Mutating a nanobody against a bacterial HTH domain-containing protein

Target, an HTH domain-containing protein from Bacteroidota: MSNNSISKLDYLNQLIRTKATGSPERLAKKMAVCKRSVFSYLDILRELGAKIAYDQYKKTYYYEEAGTFNFKFQKES

Starting nanobody, numbered sequentially along the chain: QVQLVETGGGLVQPGGSLRLSCTASGFTSDDNLGTWYRQAPGKQRELVAVILLGDGGSNYTDSVRGRFTISRDNTKNMVYLQMNSLKPEDTAVYYCNVDPNDSWGQGTQVTVSS

Modelled complex:
Amino acid sequence: MSNNSISKLDYLNQLIRTKATGSPERLAKKMAVCKRSVFSYLDILRELGAKIAYDQYKKTYYYEEAGTFNFKFQKES
Amino acid sequence: QVQLVETGGGLVQPGGSLRLSCTASGFTSDDNLGTWYRQAPGKQRELVAVILLGDGGSNYTDSVRGRFTISRDNTKNMVYLQMNSLKPEDTAVYYCNVDPNDSWGQGTQVTVSS
């Protein structure tokens, strides 16, 4: 599997789901983006309905409500 | 340098349809996220829809879910927004974007009025 085959937004979703983001600075490095972009991706997820909080002790973002956040393929004509 | 051109806006009656197009050039394909945002007068820009350009996965904000469809054509570097069942509250300037970046096109005006 290519390390670059997954979109950064879906990668972020997976890290939040598994409570594995790290701090904003570490997350930026994991995503290969600047910290400003990390916040932009988080804002996109929030506008799509996610409730995301940050745990200062575990140094991770996490979803406040249990659930699945999915990107569904849509076939177009 | 990313260049963004939005087209397809216009004046329509409530219940009508429009299809917006976005040409995005100068971006790499490593992380291909397509987005549509909109901004109504006196309001902040808000997200409408996202599409993962690689596999076509998409999602929508609740205000447009079921009425709007985002799609793409990677061979033409195009992202589209099919807008059906339009309402007056959909009136806004619509902007596309690719990946989070600070570059915006001029947008395309959509006006839904009886």
């Amino acid at each position: 599997m290519s390390n670059n085959s997954i979109s950064k937004l879906d990668y972020l979703n997976q890290l939040i789901r598994t409570k594995a983001t790290g701090s904003p600075e570490r997350l930026a490095k994991k995503m290969a983006v600047c910290k400003r972009s990390v916040f932009s991706y988080l804002d996109i997820l929030r506008e799509l309905g996610a409730k995301i909080a940050y745990d200062q002790y575990k140094k991770t973002y996490y979803y406040e409500e249990a659930g699945t956040f999915n990107f569904k393929f849509q076939k177009e004509s | 340098q990313v260049q963004l051109v939005e087209t397809g806006g216009g004046l329509v009656q409530p219940g009508g349809s429009l299809r917006l197009s976005c040409t995005a050039s100068g971006f790499t394909s490593d992380d291909n996220l397509g987005t549509w945002y909109r901004q109504a007068p006196g309001k902040q820009r808000e997200l409408v829809a996202v599409i993962l350009l690689g596999d076509g996965g998409s999602n929508y904000t609740d205000s447009v879910r079921g009425r709007f469809t985002i799609s793409r054509d990677n061979t033409k570097n195009m992202v589209y927004l099919q807008m059906n069942s339009l309402k007056p509250e959909d009136t806004a300037v619509y902007y596309c974007n690719v990946d989070p970046n600070d570059s915006w096109g001029q947008g395309t005006q959509v006006t839904v009025s009886s």

All structures and binding effects described here are computed predictions, not measurements.

Design 1 made the CDR2 mutation N59S and ranked lower than the starting nanobody. N59 had rested against target L48 and F71 and hydrogen-bonded to the backbone of target N70. Serine kept the packing but lost the hydrogen bond, probably because it is too short to reach, and binder V50 also came away from target L48 and F71. The starting sequence remained the incumbent.

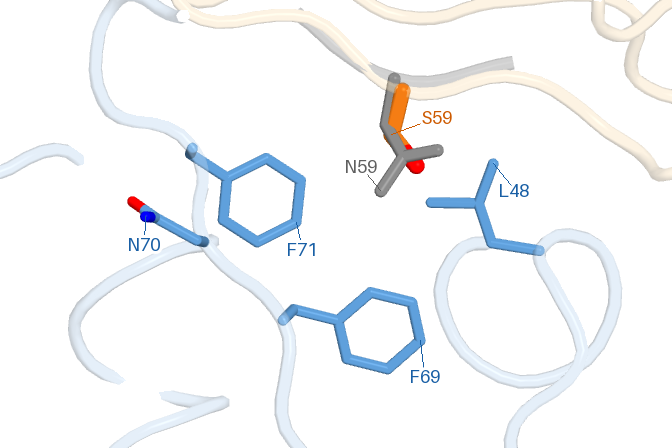
Binder N59S near target L48, N70 and F71, with the old side chain in gray, the new one in orange and target residues in blue. Dashes in these pictures mark polar contacts in a single prediction; the discussion ignores those that don't recur across predictions.

Design 2, G57M/D99W/P100K, was predicted to weaken binding greatly. In the incumbent, G57 of CDR2 only grazed target F71, K72 and F73, while in CDR3 D99 brushed target Y41 and P100 lay against target S40 and Y41. The variant could not be placed reliably on the target. All three replacements added bulk, so crowding is plausible, but none can be blamed individually.

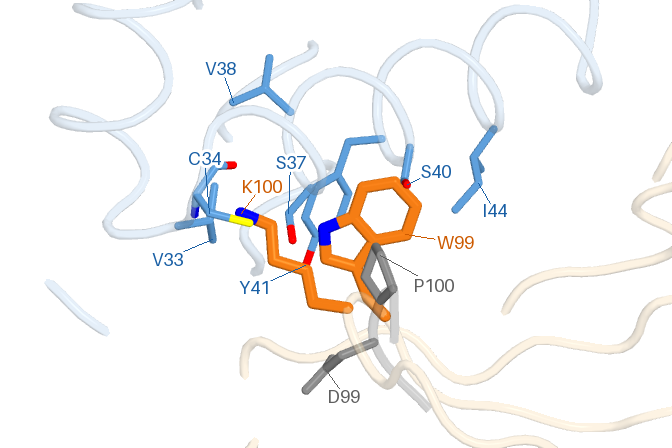
Binder D99W and P100K near target S37, S40 and Y41, with the variant laid onto the earlier design's pose.

Design 3 combined L52E/N59M/P100V and came out far behind in the prediction, with no dependable binding arrangement. Glutamate put a charge where CDR2 residue L52 had touched the ring of target F71. Methionine could not supply the side-chain hydrogen bond that N59 made to target N70, and valine removed the rigid proline beside target S40 and Y41. Any of these could have contributed.

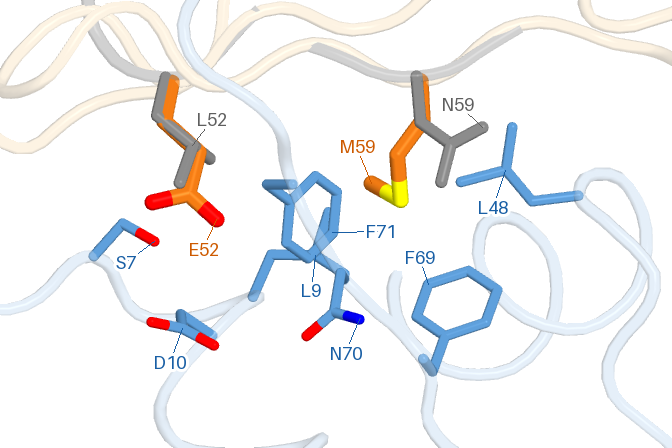
Binder N59M and L52E near target L9, L48, N70 and F71, with the variant laid onto the earlier design's pose.

For design 4, with N32S in CDR1, predicted affinity was higher. Neither asparagine nor serine made lasting contact with the target, and the new interactions appeared elsewhere. Binder D31 gained a backbone-to-backbone hydrogen bond and a salt bridge with target K8, and binder D99 gained a hydrogen bond to target Y41. Serine may have let the loop present its neighbor D31 more favorably. This design became the incumbent.

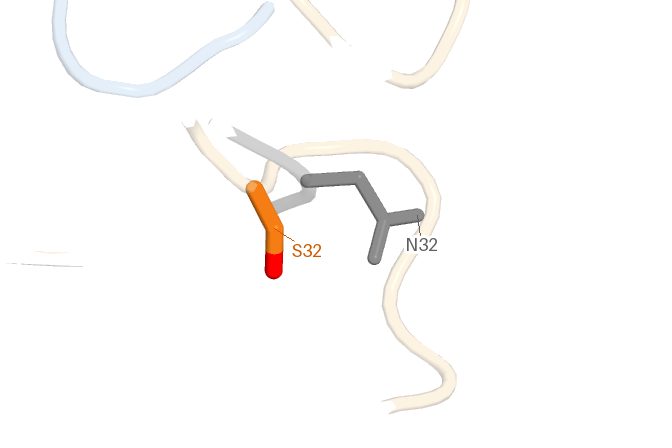
Binder N32S, with no target residue close enough to be drawn.

Design 5 introduced P100L in CDR3, a predicted loss. Leucine kept the proline's contacts with target S40 and Y41 and extended to target I44. Over in CDR1, however, binder D31 lost its packing against target S7 along with its backbone pairing and salt bridge with target K8. The extra hydrophobic contact apparently did not pay for that disturbance.

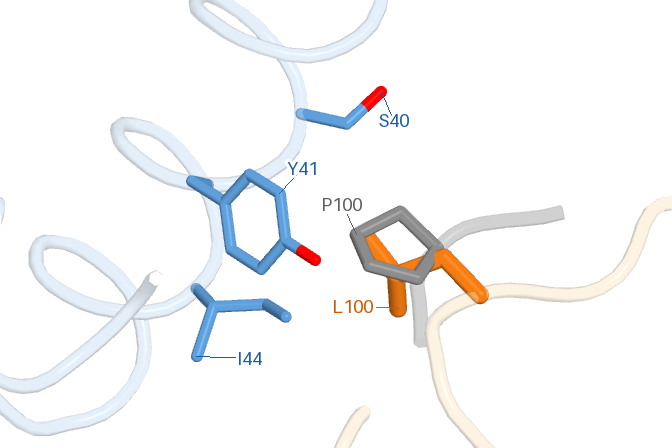
Binder P100L beside target S40, Y41 and I44.

Design 6, L33Y/V50I/L52V, ranked far lower and yielded no trustworthy model of the complex. It reshaped a set of hydrophobic contacts all at once. L33 in CDR1 had touched target L9 and Y41, while in CDR2 V50 had met target L48 and F71, and L52 had met target S7, L9 and F71. The replacements were still largely nonpolar, which suggests that shape matters on this surface, though their separate effects are unknown.

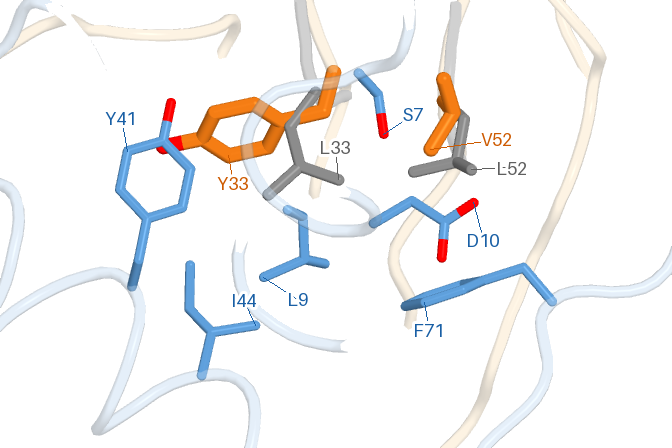
Binder L52V and L33Y near target L9, Y41 and F71, with the variant laid onto the earlier design's pose.

Design 7 carried L33N alone and gave a large predicted loss. Leucine had sat against target L9 and Y41, and with asparagine the nanobody found no convincing position on the target. The two side chains are similar in size, but an amide gives up favorable contact with water when buried against nonpolar groups. Position 33 therefore appeared to need a hydrophobic side chain.

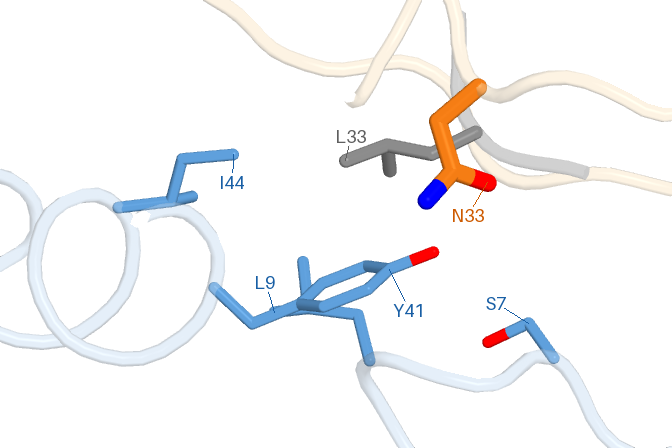
Binder L33N near target L9 and Y41.

Design 8 made the CDR2 mutation G56W, and its predicted affinity was much lower. Glycine had only skimmed target K72, F73 and Q74, whereas tryptophan leaned on K72 and formed a backbone hydrogen bond with it. Meanwhile binder D31 lost its salt bridge and backbone pairing with target K8, gaining only a different hydrogen bond to that backbone, and binder D99 lost its bond to target Y41. Accommodating the large ring may have pulled the other loops out of place.

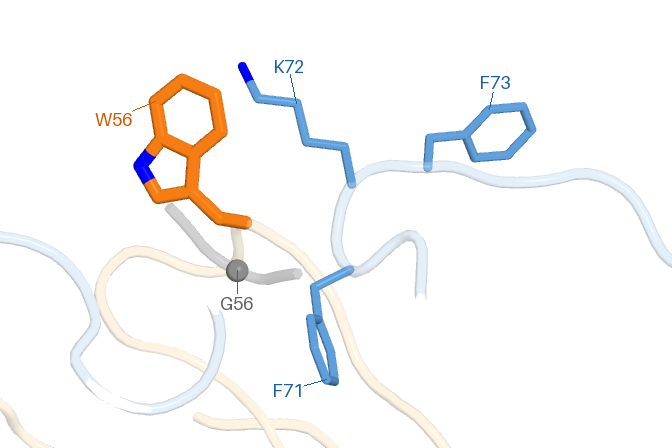
Binder G56W beside target F71, K72 and F73.

Design 9, with S58Y in CDR2, came out ahead in the prediction. Serine had paired its backbone with that of target K72. Tyrosine preserved this bond and added packing against target K72, F73 and Q74, and binder L52 gained contact with target D10. Like charges also drew close, binder D55 to target D10 and binder R65 to target K72, but the broad aromatic contact seems to have outweighed them. The incumbent now carried N32S/S58Y.

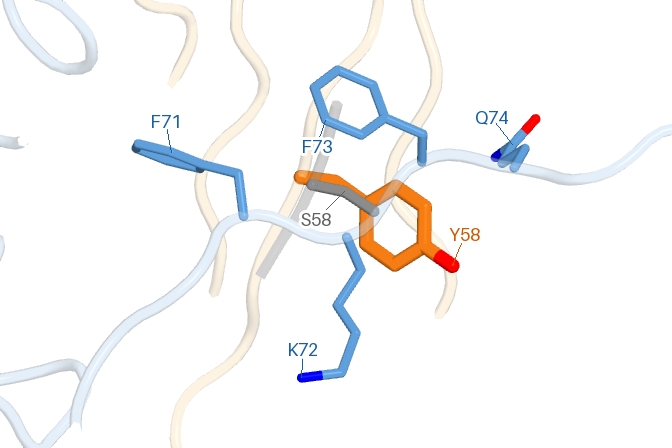
Binder S58Y beside target K72, F73 and Q74.

In design 10, G57L was predicted to weaken binding sharply. Leucine turned the glycine's glancing approach to target F71, K72 and F73 into packing against F73, and binder D55 no longer sat close to target D10. Yet binder D31 lost its backbone pairing with target K8, and binder L52 lost touch with target L9. This part of CDR2 may depend on glycine's small size or backbone freedom.

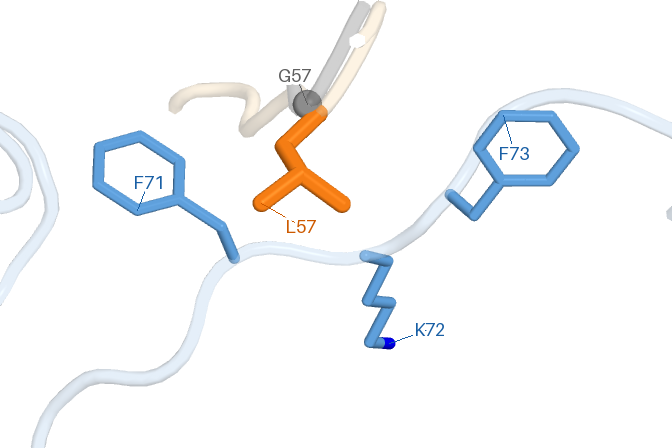
Binder G57L beside target F71, K72 and F73.

Design 11 applied P100L to the new incumbent and ranked far lower. Leucine again reached target I44 as well as S40 and Y41. Binder D31 again lost its packing against target S7 and its backbone pairing with target K8, and this time the hydrogen bond from binder D99 to target Y41 went too. The recurrence suggests that leucine here interferes with the seating of CDR1.

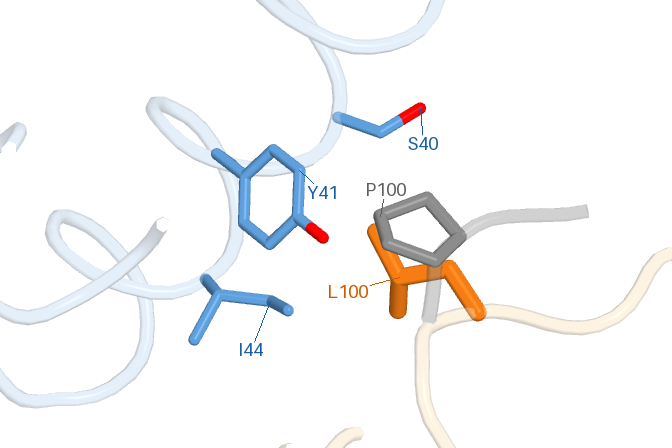
Binder P100L next to target S40, Y41 and I44.

Design 12, S29N/N59I/D102S, came out behind in the prediction, and the nanobody shifted on the target. Position 29 in CDR1 stayed out of contact, and position 102 in CDR3 lost its faint touch on target R36. I59 met target L48 and F73 but lacked the asparagine's hydrogen bond to target N70. Binder D31 left target S7 and K8 for V33 and Y41, binder L33 picked up target I44, and framework L47 lost its backbone bond to target E47. Losing N59 may have loosened the register, though the mutation was not isolated.

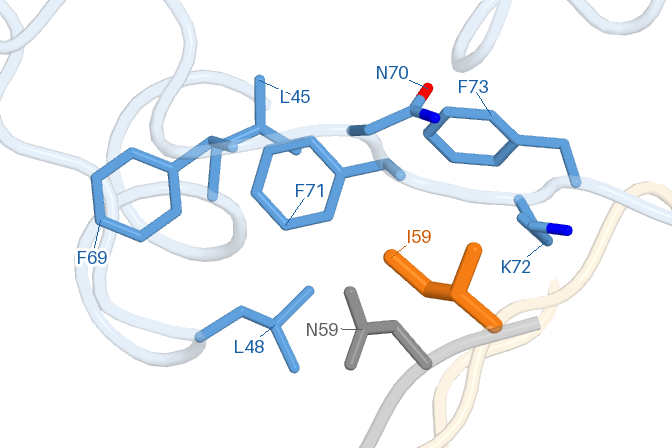
Binder N59I near target L48, N70 and F73.

Design 13 made the CDR1 mutation S32D, and predicted affinity was lower. Unlike serine, aspartate reached the target, resting against S7. Binder G56 also gained a backbone bond with target Q74, and binder N101 a hydrogen bond to target S37. But binder D31 gave up its contact with target S7 and its backbone pairing and salt bridge with target K8. The new aspartate seems to have displaced its neighbor without taking over the hold on K8.

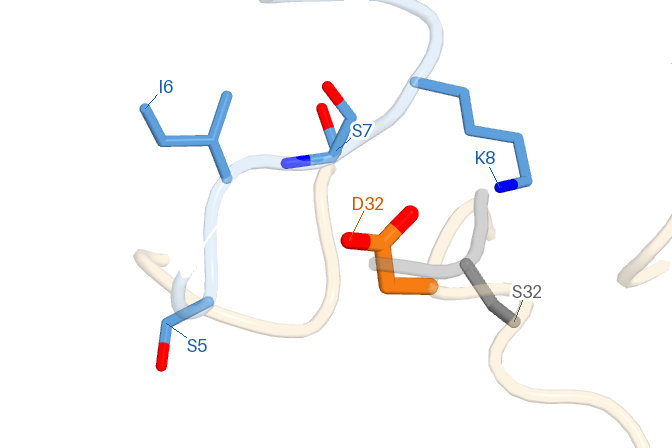
Binder S32D beside target S7 and K8.

Design 14 brought together S29N/L33A/Y58R, for a large predicted loss. Position 29 again stayed clear of the target, and alanine at 33 no longer reached target L9. R58 merely brushed target N70, F71 and Q74, without the tyrosine's packing or its backbone bond with target K72. Binder N59 gained contact with target F71 but lost its bond to N70, while binder L52 left target D10 and binder D55 left target F73. Both the smaller side chain at 33 and a positive charge near target K72 are plausible causes.

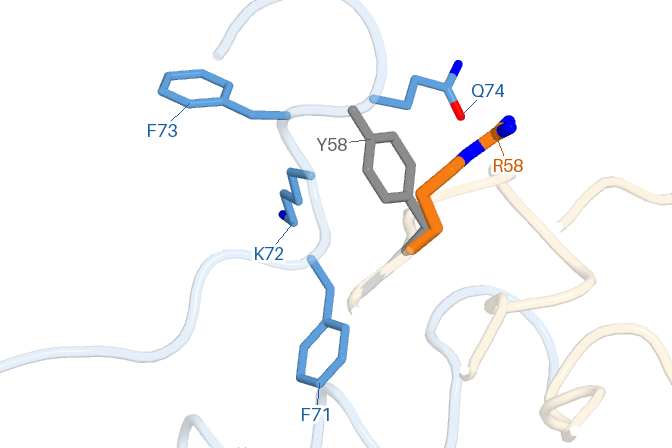
Binder Y58R near target F71, K72, F73 and Q74.

Design 15, D30Y/S32D/G54K, was predicted to strengthen binding. Y30 made no stable contact where aspartate had grazed target N4. D32 now nestled against target S7 and K8 and hydrogen-bonded to the K8 backbone, as binder D31 gave up its interactions there. In CDR2, K54 reached the backbone of target N3 with a hydrogen bond, where glycine had made no contact. Binder G56 paired with the backbone of target Q74, and binder N101 engaged target R36 and S37. Since S32D alone had ranked lower, one or both of its companions apparently made the difference. This design became the incumbent.

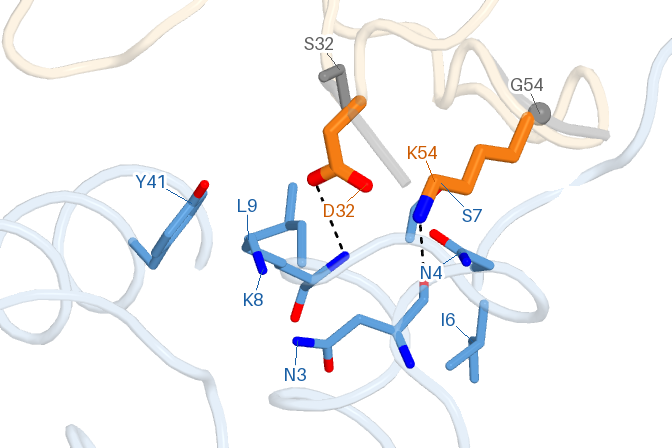
Binder S32D and G54K near target N3, S7 and K8.

Design 16 changed CDR1 with D32L and fell far behind in the prediction. Leucine kept neither the aspartate's packing against target S7 and K8 nor its hydrogen bond to the K8 backbone. Binder D31 regained contact and a salt bridge with target K8, and binder K54 touched target S5, but binder D55 left target F73 and framework I70 lost a backbone bond to target Q74. A nonpolar side chain seems poorly suited to this polar stretch of the target.

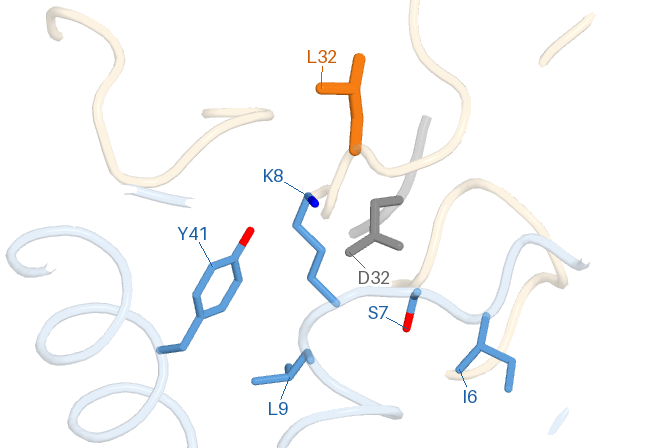
Binder D32L near target S7 and K8.

Design 17, L52A/G57P/P100R, had much lower predicted affinity and did not settle into a credible complex. Alanine removed most of a side chain that had spanned target S7, L9, D10 and F71. Proline constrained the CDR2 backbone beside target F71, K72 and F73, and arginine brought a long, charged group to the contact with target S40 and Y41. The effects could not be separated.

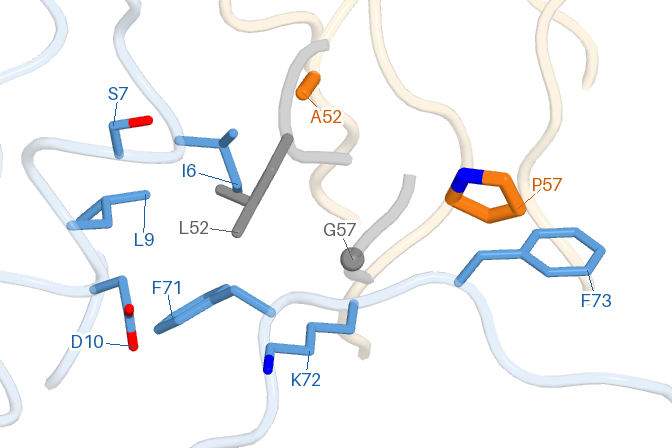
Binder L52A and G57P near target L9, D10, F71 and F73.

Design 18 made the CDR3 mutation P100I and ranked about level with the incumbent, which was retained. Isoleucine met target S40 and Y41 just as proline had. Binder V50 gained contact with target F71 and binder D102 formed a salt bridge with target R36, while binder L33 lost target Y41 and binder N101 lost its contact with target R36 and its bond to S37. These exchanges seem to have balanced. Proline was thus not essential, and unlike leucine in earlier backgrounds, isoleucine did not extend to target I44.

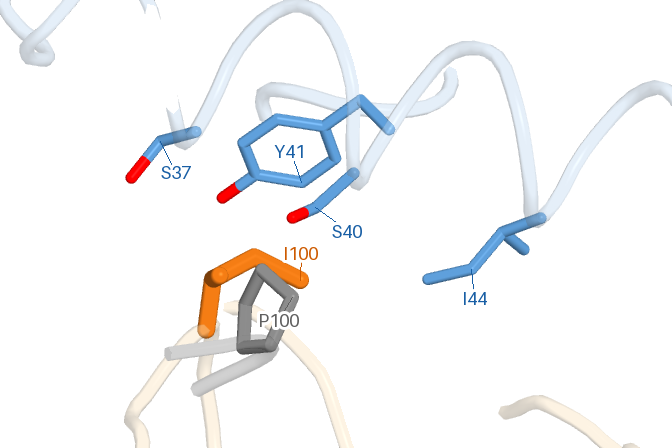
Binder P100I beside target S40 and Y41.

Design 19, with K54F in CDR2, was predicted to weaken binding substantially. Phenylalanine lay against target S5 but lost the lysine's hydrogen bond to the backbone of target N3, and binder N101 added packing against target S37. A flexible hydrogen-bond donor probably suits the target's polar N-terminal end better than an aromatic ring does, though these small contact changes do not fully explain the size of the loss.

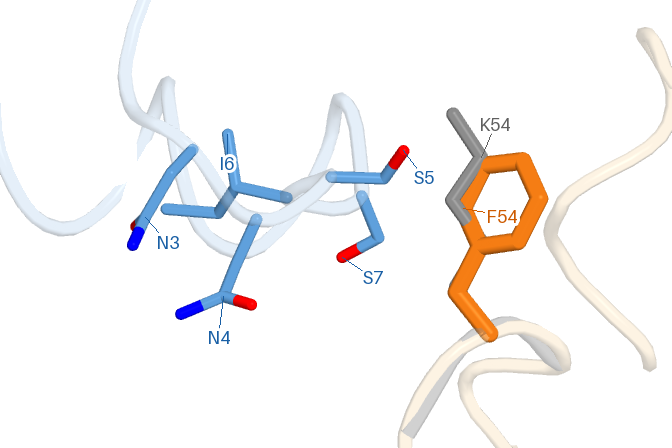
Binder K54F near target N3 and S5.

Design 15 was the best overall. It differed from the start by D30Y/N32D/G54K/S58Y, ranked far higher, and had a confidently predicted interface.

Final nanobody: QVQLVETGGGLVQPGGSLRLSCTASGFTSYDDLGTWYRQAPGKQRELVAVILLKDGGYNYTDSVRGRFTISRDNTKNMVYLQMNSLKPEDTAVYYCNVDPNDSWGQGTQVTVSS

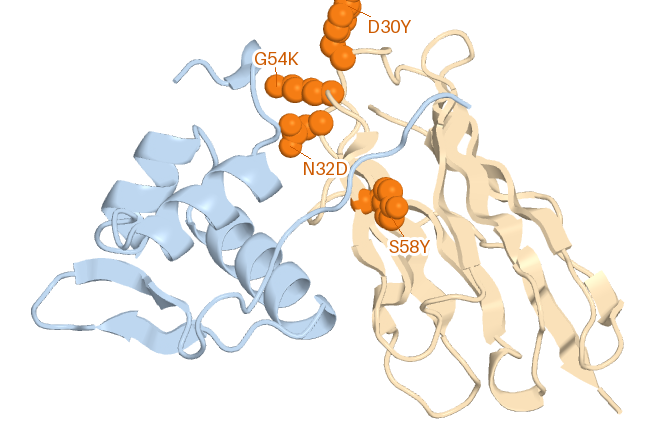
The whole final complex, with the target in pale blue, the binder in pale orange and the side chains that differ from the start as orange spheres.

The predictions favored a hydrophobic center with polar attachments around it. Binder L33, V50 and L52 together covered target L9, Y41, L48 and F71, and framework L47, which was never varied, lay against target I44, E47 and L48. The clearest requirement was a nonpolar side chain such as leucine at binder position 33. Along the target's C-terminal stretch, the favored arrangement was backbone pairing through binder G56 and Y58, an aromatic ring at 58 against target K72, F73 and Q74, and asparagine at 59 to reach the backbone of target N70.

At the target's N-terminal end, the predictions favored a hydrogen bond to the K8 backbone from binder D31 or D32, and lysine over phenylalanine at binder position 54. Aspartate at 32 came out ahead of serine only in the company of Y30 and K54. In CDR3, proline or isoleucine at 100 suited target S40 and Y41, with binder N101 bonding to target S37 and S40 in the final design.

The predictions argued against bulky replacements for binder G56 and G57, leucine at 32 or 100, and serine at 59. Added hydrophobic contact was repeatedly a poor trade when it cost CDR1 its backbone pairing with target K8.